# A helical minibinder against GreA, side chain by side chain

A phenylalanine on the long helix of the bacterial transcription elongation factor GreA lay right where two helices of this 77-residue minibinder met the target, with an isoleucine and a tyrosine from each gathered around it.

The target sequence: MKEYNLTKEGYEELIKEREDLINNKRKEIAERLKEAKNSGGDLNENSEYEYAKNEQAFIEGRIEQISEILSNYIIIEKKVSKGLVELGTTVVVRDVDKKKDKEFKLVSFIESDPEKNKISDESPMGMALLNKKVGDEVLVKTPKETKRLKIIKIK

The starting binder: SEEEKLAAQLRLDLSNGIAEAKKEAKTNRKAAKLAIKKYKEILKKHGVDEELLKRSPTIRPIVAILGHRIYKLGQAQ

Predicted complex (target, then binder):
């Protein structure tokens, strides 16, 4: 059984997420499936039923995944002030070419969430930023483009 | 290992599929529907079935995480 490395904050977020999925989202999707089934037979209803079925599968899969993580984990603590980007560190980077700053938290893939700016330490960007310090510039090759990023701040 | 190579490829393909769906569709709900289609096509292409997901602690988390991202995409806004 795989052992998962979690920050304390990540652990707390997983607990809350699992609770919300079980207590709220599971009920919501069950109701949507009932409504889609009861609305009568035409072409759009099959499409909406299939969409809801897929969402149900995603909800149940996430609940199972979180349960697996919570069955075998270690809380890792953020290392004190080396001035380096580490797992659990929040970093502000500047896209040198676009002159825009963006804030990311470096996390394990299991905790990653692009919409909350949580990037994986295994992603191209995460690997490039790991163990760097303020002022360092890195080149990050993504499928779309190569980005020049400068580390502005480590929190 | 061969599963680690598959995991890396799945992560890339699934992430790109979600990004493509977000670019192509005008609403988050339409993007999620398109992302689901791409998700299923990618899993089928790589031979990822329920049996593999049950037995592989390497493949299962990737599929679950990217599936959950599609779910969240459909819930946005």
């Amino acid at each position: 059984m795989k052992e998962y490395n979690l920050t304390k904050e990540g652990y707390e977020e997983l607990i809350k997420e699992r609770e919300d999925l079980i207590n709220n989202k599971r009920k919501e999707i069950a109701e949507r499936l009932k409504e889609a089934k009861n609305s009568g037979g035409d072409l759009n209803e099959n499409s909406e039923y299939e969409y809801a079925k897929n969402e149900q599968a995603f909800i149940e899969g996430r609940i199972e995944q979180i349960s697996e993580i919570l069955s075998n984990y270690i809380i890792i603590e953020k290392k004190v002030s080396k001035g380096l980007v580490e797992l659990g560190t929040t970093v502000v980077v500047r896209d040198v070419d676009k002159k825009k700053d963006k804030e990311f938290k470096l996390v394990s893939f299991i905790e990653s969430d692009p919409e909350k700016n949580k990037i994986s330490d295994e992603s191209p960007m995460g690997m490039a930023l790991l163990n760097k310090k303020v002022g360092d510039e890195v080149l990050v090759k993504t499928p779309k483009e190569t980005k020049r990023l400068k580390i502005i701040k480590i929190k | 290992s061969e599963e680690e190579k598959l995991a890396a490829q799945l992560r890339l393909d699934l992430s790109n599929g979600i990004a493509e769906a977000k670019k192509e569709a005008k609403t988050n709900r339409k993007a999620a529907k398109l992302a689901i289609k791409k998700y299923k096509e990618i899993l089928k292409k790589h031979g990822v079935d329920e049996e593999l997901l049950k037995r592989s602690p390497t493949i299962r988390p990737i599929v679950a995480i990217l599936g959950h991202r599609i779910y969240k995409l459909g819930q946005a806004q």

That residue was GreA's F58. To one side, binder helix 2 ran past the target's E48, Y51 and N54. Binder helix 4 stretched from F58 across the target's Q65 to a second nonpolar patch, F109 and I110, and helix 1 also reached F109.

All structures here were predicted, and every effect on binding was computed from the modelled interface rather than measured. Each mutant was made from, and compared with, the best design up to that point, called the parent. Swaps were always in the binder.

## Around GreA's aromatic side chains

The first mutant combined H to Q at position 68 with Y to E at position 71, which rendered the binder far less sticky in the prediction. In the parent, H68 hydrogen-bonded to GreA's E17 and leaned on R62, while Y71 lay against the target's E55, F58 and I59. The mutant could not be placed reliably. A glutamate would plausibly suit neither the acidic E55 nor its greasy neighbours, but the two swaps were not separated.

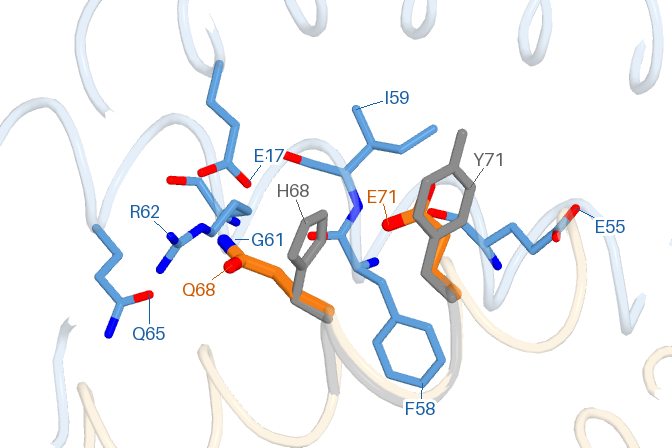
H to Q at position 68 and Y to E at position 71, laid onto the parent's pose, with old side chains gray, new ones orange and target residues, including E17, E55, F58 and R62, blue. Here and below, any dashes link polar atoms that lie close in one sampled model; the text goes by what most predictions agree on, which may be fewer bonds.

After R to Y at position 29 and A to V at position 32, the predicted affinity was much lower. Both new residues still touched GreA's Y51, but the salt bridge from position 29 to the target's E48 disappeared. Elsewhere, binder K33, I36 and Q75 lost contact with target E48, Y51 and E55, respectively. Such scattered losses suggested that helix 2 no longer sat properly.

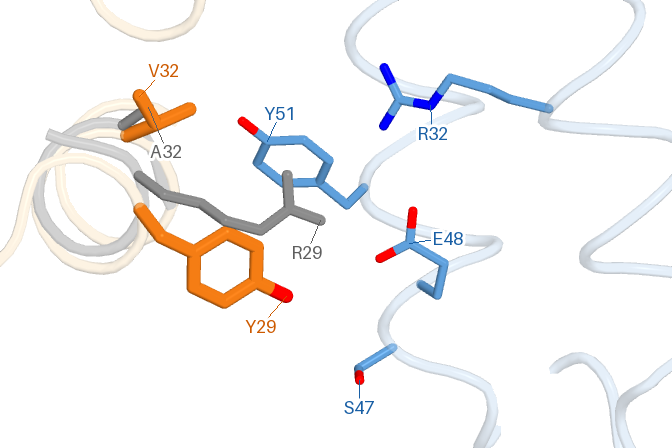
R to Y at position 29 and A to V at position 32, beside GreA's R32, E48 and Y51.

The form with L to Y at position 66 and Y to D at position 71 was modelled to grip far less tightly. L66 had rested on GreA's F109 and Y71 on the patch around F58; their replacements had no trustworthy geometry to inspect. An acid at 71 had again accompanied a large loss, though crowding by the new tyrosine could also have contributed.

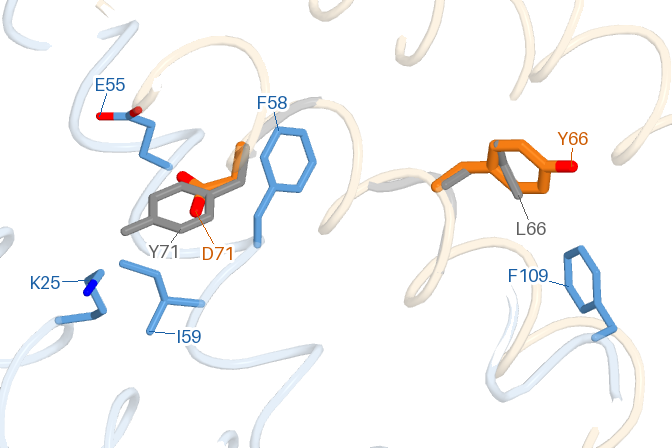
L to Y at position 66 and Y to D at position 71, overlaid on the parent's pose near GreA's E55, F58, I59 and F109.

With I to L at position 65, predicted binding was essentially unaffected, and the parent stayed. The isoleucine had touched GreA's Q65, F109 and I110, whereas leucine kept only F109. Apparently an aliphatic side chain of the same size could serve without reproducing every contact.

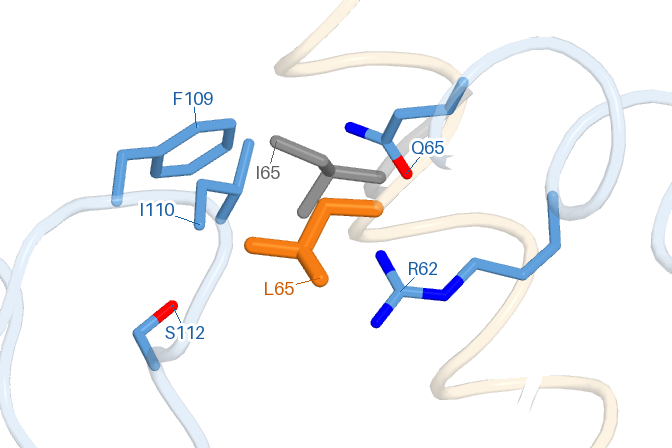
I to L at position 65, with GreA's Q65, F109 and I110.

Swapping G to N at position 67 and L to Y at position 73 made the binder much less sticky in the model. G67 had only grazed GreA's F58, L73 had no consistent partner on the target, and the mutant gave no dependable complex. The contacts did not explain this, although a glycine so near F58 may have marked a spot with no room for a side chain.

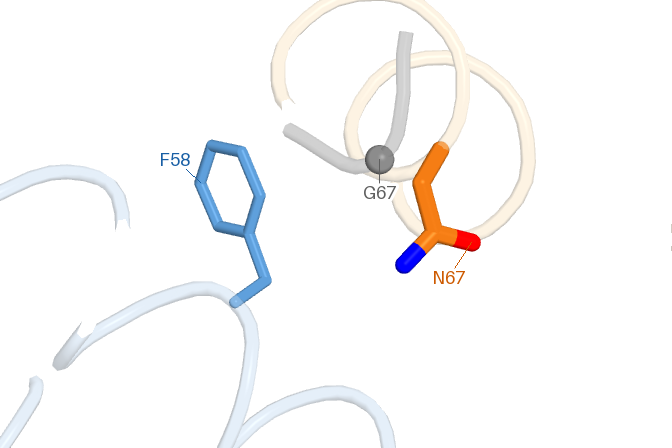
G to N at position 67, next to GreA's F58.

After R to K at position 11 and I to V at position 65, the computed affinity was higher, and this mutant became the parent. Lysine did what arginine had done, lying on GreA's F109 and pairing with its E122. Valine held on to the target's F109 and I110 but no longer reached Q65. Smaller side chains may have fitted better around F109, but no new contact accounted for the gain, and neither swap could claim it alone.

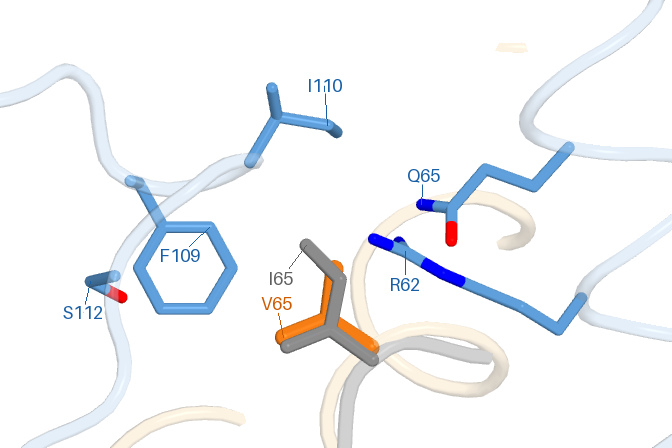
I to V at position 65, with GreA's Q65, F109 and I110.

The mutant carrying I to E at position 36 and K to A at position 72 had a far weaker predicted grip, and its placement on GreA was uncertain. I36 had nestled among the target's Y51, N54 and F58, and K72 had formed a salt bridge with the target's D113. Burying a carboxylate between aromatic rings is usually costly, and removing the charge pair may have added to the damage.

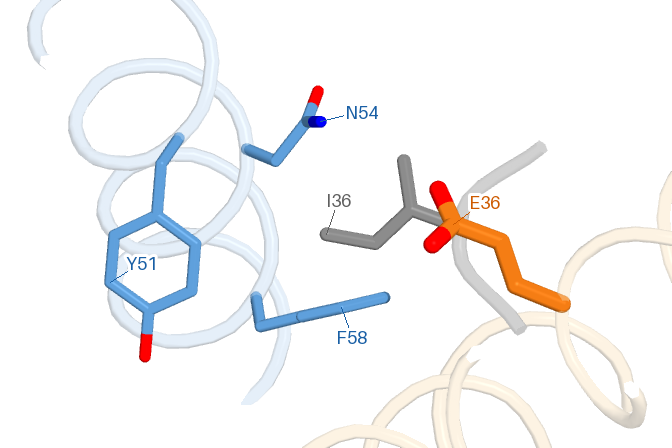
I to E at position 36, among GreA's Y51, N54 and F58.

## Helix 4 and its surroundings

With A to R at position 64 and H to F at position 68, modelled binding improved, and both swaps were carried forward. Alanine had touched only GreA's Q65; arginine also lay over the target's G61 and formed a salt bridge with its E64. Phenylalanine gave up the histidine's hydrogen bond to GreA's E17, stayed against R62 and reached L21. Broader nonpolar contact and a complementary charge were both reasonable explanations.

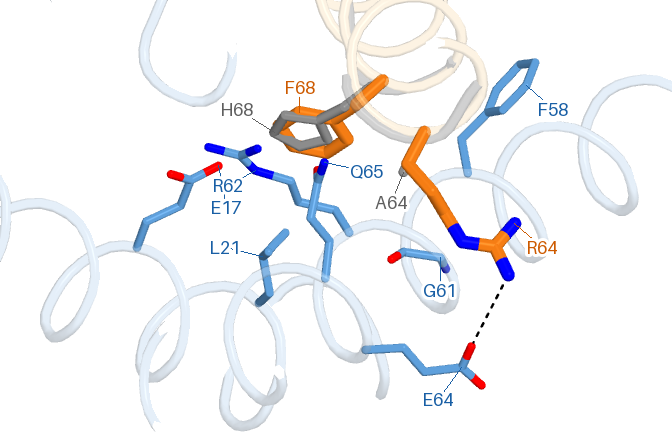
A to R at position 64 and H to F at position 68, facing GreA's E17, L21, G61, R62, E64 and Q65.

Changing P to E at position 57 left the binder about as sticky as the parent in the prediction, and the swap was not kept. Proline had brushed GreA's K2, and glutamate merely brushed M1 and K2. Despite the opposite charges, no salt bridge formed.

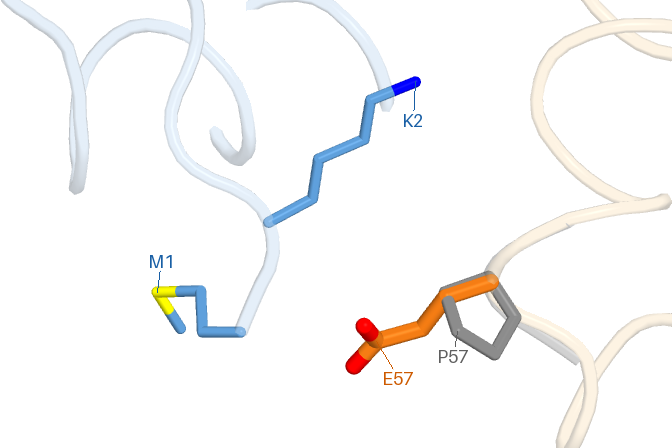
P to E at position 57, near GreA's M1 and K2.

After I to S at position 62, the expected affinity was about the same, so the isoleucine stayed. It had sat against GreA's F109, which serine scarcely reached, and the backbone hydrogen bond between binder P61 and target Q65 also went. Position 62 thus seemed a dispensable part of the cluster around F109.

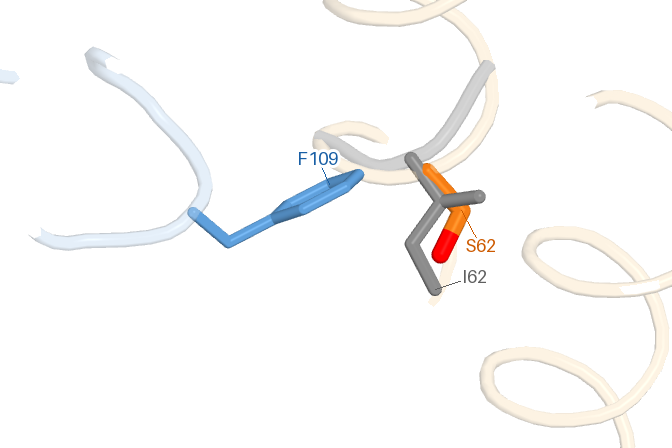
I to S at position 62, beside GreA's F109.

The form with R to Y at position 29 and P to S at position 61 was predicted to grip about as tightly as the parent, and was set aside. Tyrosine traded the salt bridge with GreA's E48 for a hydrogen bond and packing, kept Y51, and removed a positive charge near the target's R32. Serine retained the backbone hydrogen bond to GreA's Q65 and added another. Binder K33 gained a hydrogen bond to target S47, and binder R64 a salt bridge to target E68, all without evident net benefit.

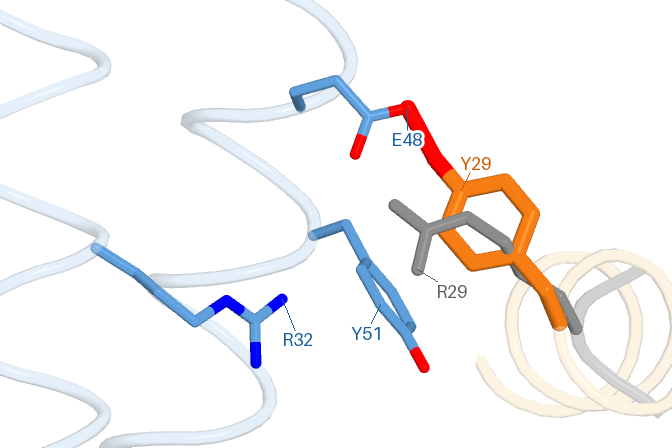
R to Y at position 29, with GreA's R32, E48 and Y51.

As for R to L at position 64, computed binding hardly moved, and arginine was retained. Leucine still covered GreA's G61 and Q65, while binder R60 took over the salt bridge to the target's E64. Either packing mattered more than charge here, or the neighbouring arginine compensated.

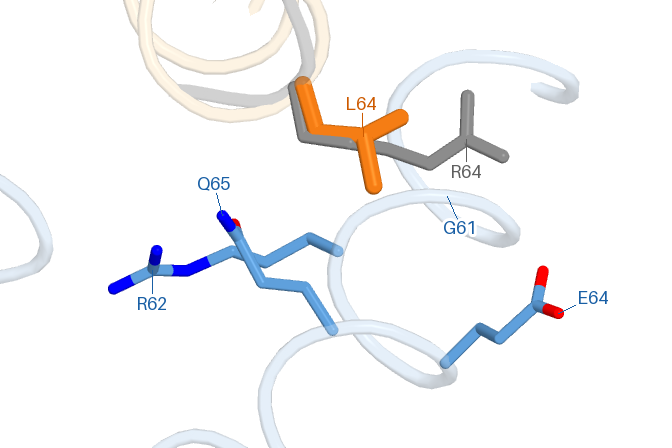
R to L at position 64, against GreA's G61, E64 and Q65.

## Along GreA's long helix

The swap of Y to F at position 71 made the modelled binder neither more nor less sticky, and was not adopted. Phenylalanine preserved the contacts with GreA's E55, F58 and I59 and also touched K25. The hydroxyl therefore looked unnecessary, while the earlier mutants with acids here were consistent with a need for the ring.

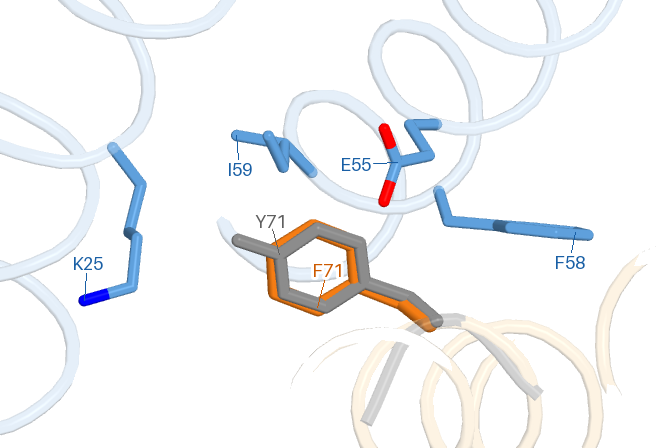
Y to F at position 71, among GreA's K25, E55, F58 and I59.

After K to H at position 40, the predicted affinity was much the same, and the parent stood. Both side chains hydrogen-bonded to GreA's N54. A neutral amide needs no charged partner, which probably explained why either would do.

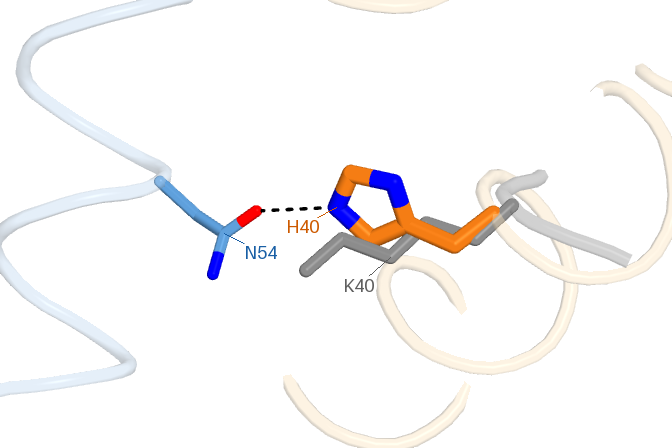
K to H at position 40, opposite GreA's N54.

## From GreA's N-terminus across to Y51

The mutant with P to D at position 61 gripped more tightly in the prediction and became the parent. Proline had offered only a backbone hydrogen bond to GreA's Q65. Aspartate kept it, formed a salt bridge with the target's K2, hydrogen-bonded to Y4 and Q65, and tucked against Y4 and I110. Nearby, binder P57 settled onto target K2, and binder R64 packed against target E64 and paired with E68. This network presumably outweighed the aspartate's own closeness to the acidic E68.

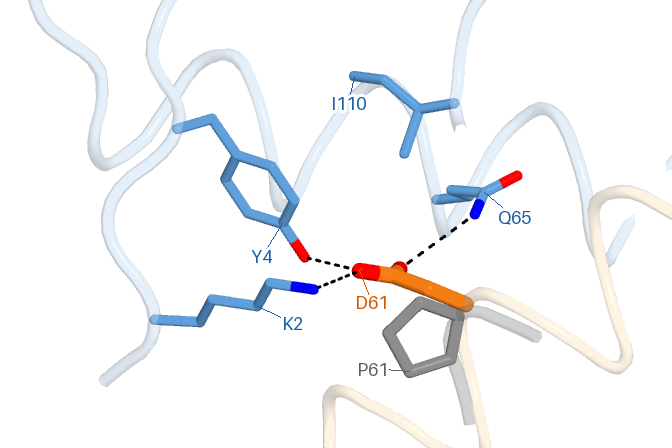
P to D at position 61, surrounded by GreA's K2, Y4, Q65 and I110.

With A to P at position 32 and K to L at position 72, predicted binding suffered badly. Alanine had rested on GreA's Y51 and lysine had paired with D113, but neither replacement held a stable contact. Binder R29 also came away from the target's E48 and Y51. Proline may have distorted helix 2, although the lost salt bridge was a suspect too.

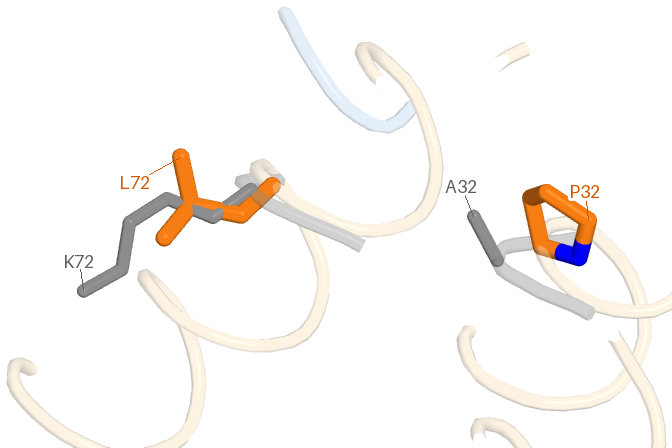
A to P at position 32 and K to L at position 72, with the parent laid onto the mutant's pose and no target residue near enough to draw.

Together, R to Y at position 64 and V to F at position 65 rendered the binder far less sticky in the calculation. Tyrosine still lay on GreA's G61, E64 and Q65, but lacked arginine's salt bridges to E64 and E68 and its hydrogen bond to the G61 backbone. Phenylalanine kept the target's F109 and I110 and gained a backbone hydrogen bond to Q65, while binder D61 lost a hydrogen bond to that glutamine. Since leucine had been tolerated at 64, aromatic bulk seemed a likely cause, though arginine may have mattered more once D61 was present.

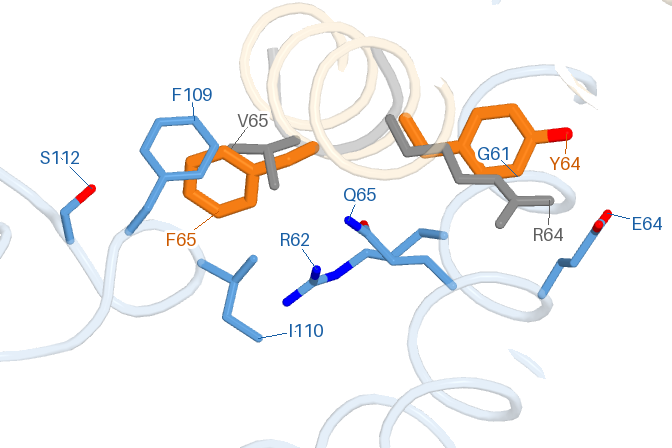
R to Y at position 64 and V to F at position 65, with GreA's G61, E64, Q65, F109 and I110.

After R to V at position 29, the computed affinity was about the same, and the parent was kept. Valine still touched GreA's Y51, and losing the attraction to the target's E48 may have been offset by relief from its R32. This tolerance pointed to valine at 32 as the likelier culprit when positions 29 and 32 were swapped together.

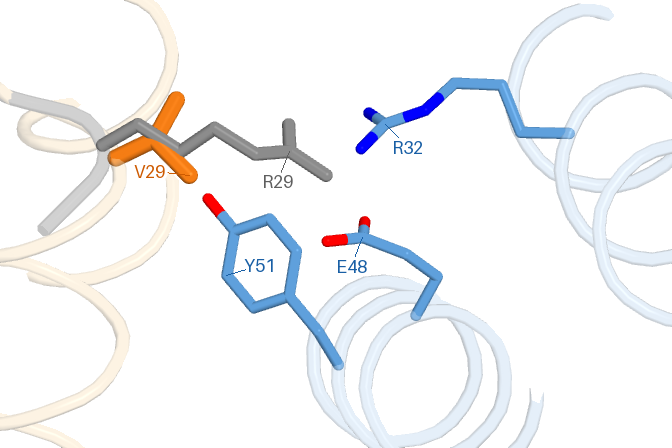
R to V at position 29, near GreA's R32, E48 and Y51.

## The interface as a whole

The best design carried R to K at position 11, P to D at position 61, A to R at position 64, I to V at position 65 and H to F at position 68. It was predicted to bind far better than the starting binder, with a confidently modelled interface.

Its sequence: SEEEKLAAQLKLDLSNGIAEAKKEAKTNRKAAKLAIKKYKEILKKHGVDEELLKRSPTIRDIVRVLGFRIYKLGQAQ

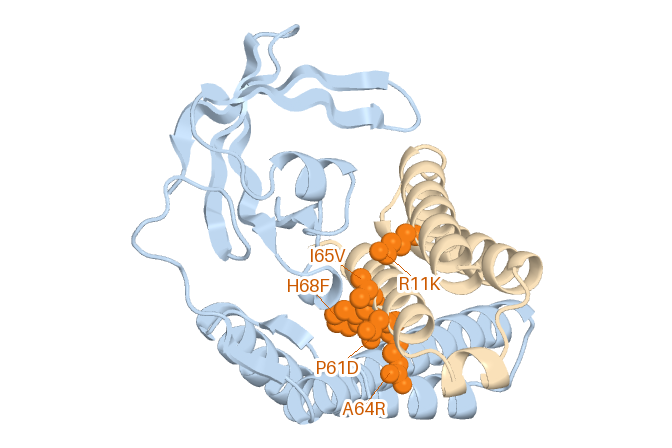
The whole final complex, with GreA pale blue, the binder pale orange and side chains that differ from the start as orange spheres.

The predictions favored a nonpolar centre. Binder I36, Y39, I70 and a ring at 71, either tyrosine or phenylalanine, surrounded GreA's F58. A small alanine at 32 met the target's Y51, a compact aliphatic residue at 65 joined L66 on its F109, and binder F68 reached its L21. Around that centre they favored complementary charges, most clearly aspartate at 61 beside GreA's K2, Y4 and Q65, the only gain traced to a single swap. Basic residues at 11, 33, 64 and 72 faced target acids, although leucine had also served at 64. Binder positions 29, 40, 57 and 62 tolerated change.

The predictions disfavored mutants with acids at 36 or 71, valine or proline at 32, added aromatic bulk at 64 to 66, no lysine at 72, or asparagine at 67 alongside tyrosine at 73. Each of those warnings came from a double mutant, so blame on any single residue remained an inference.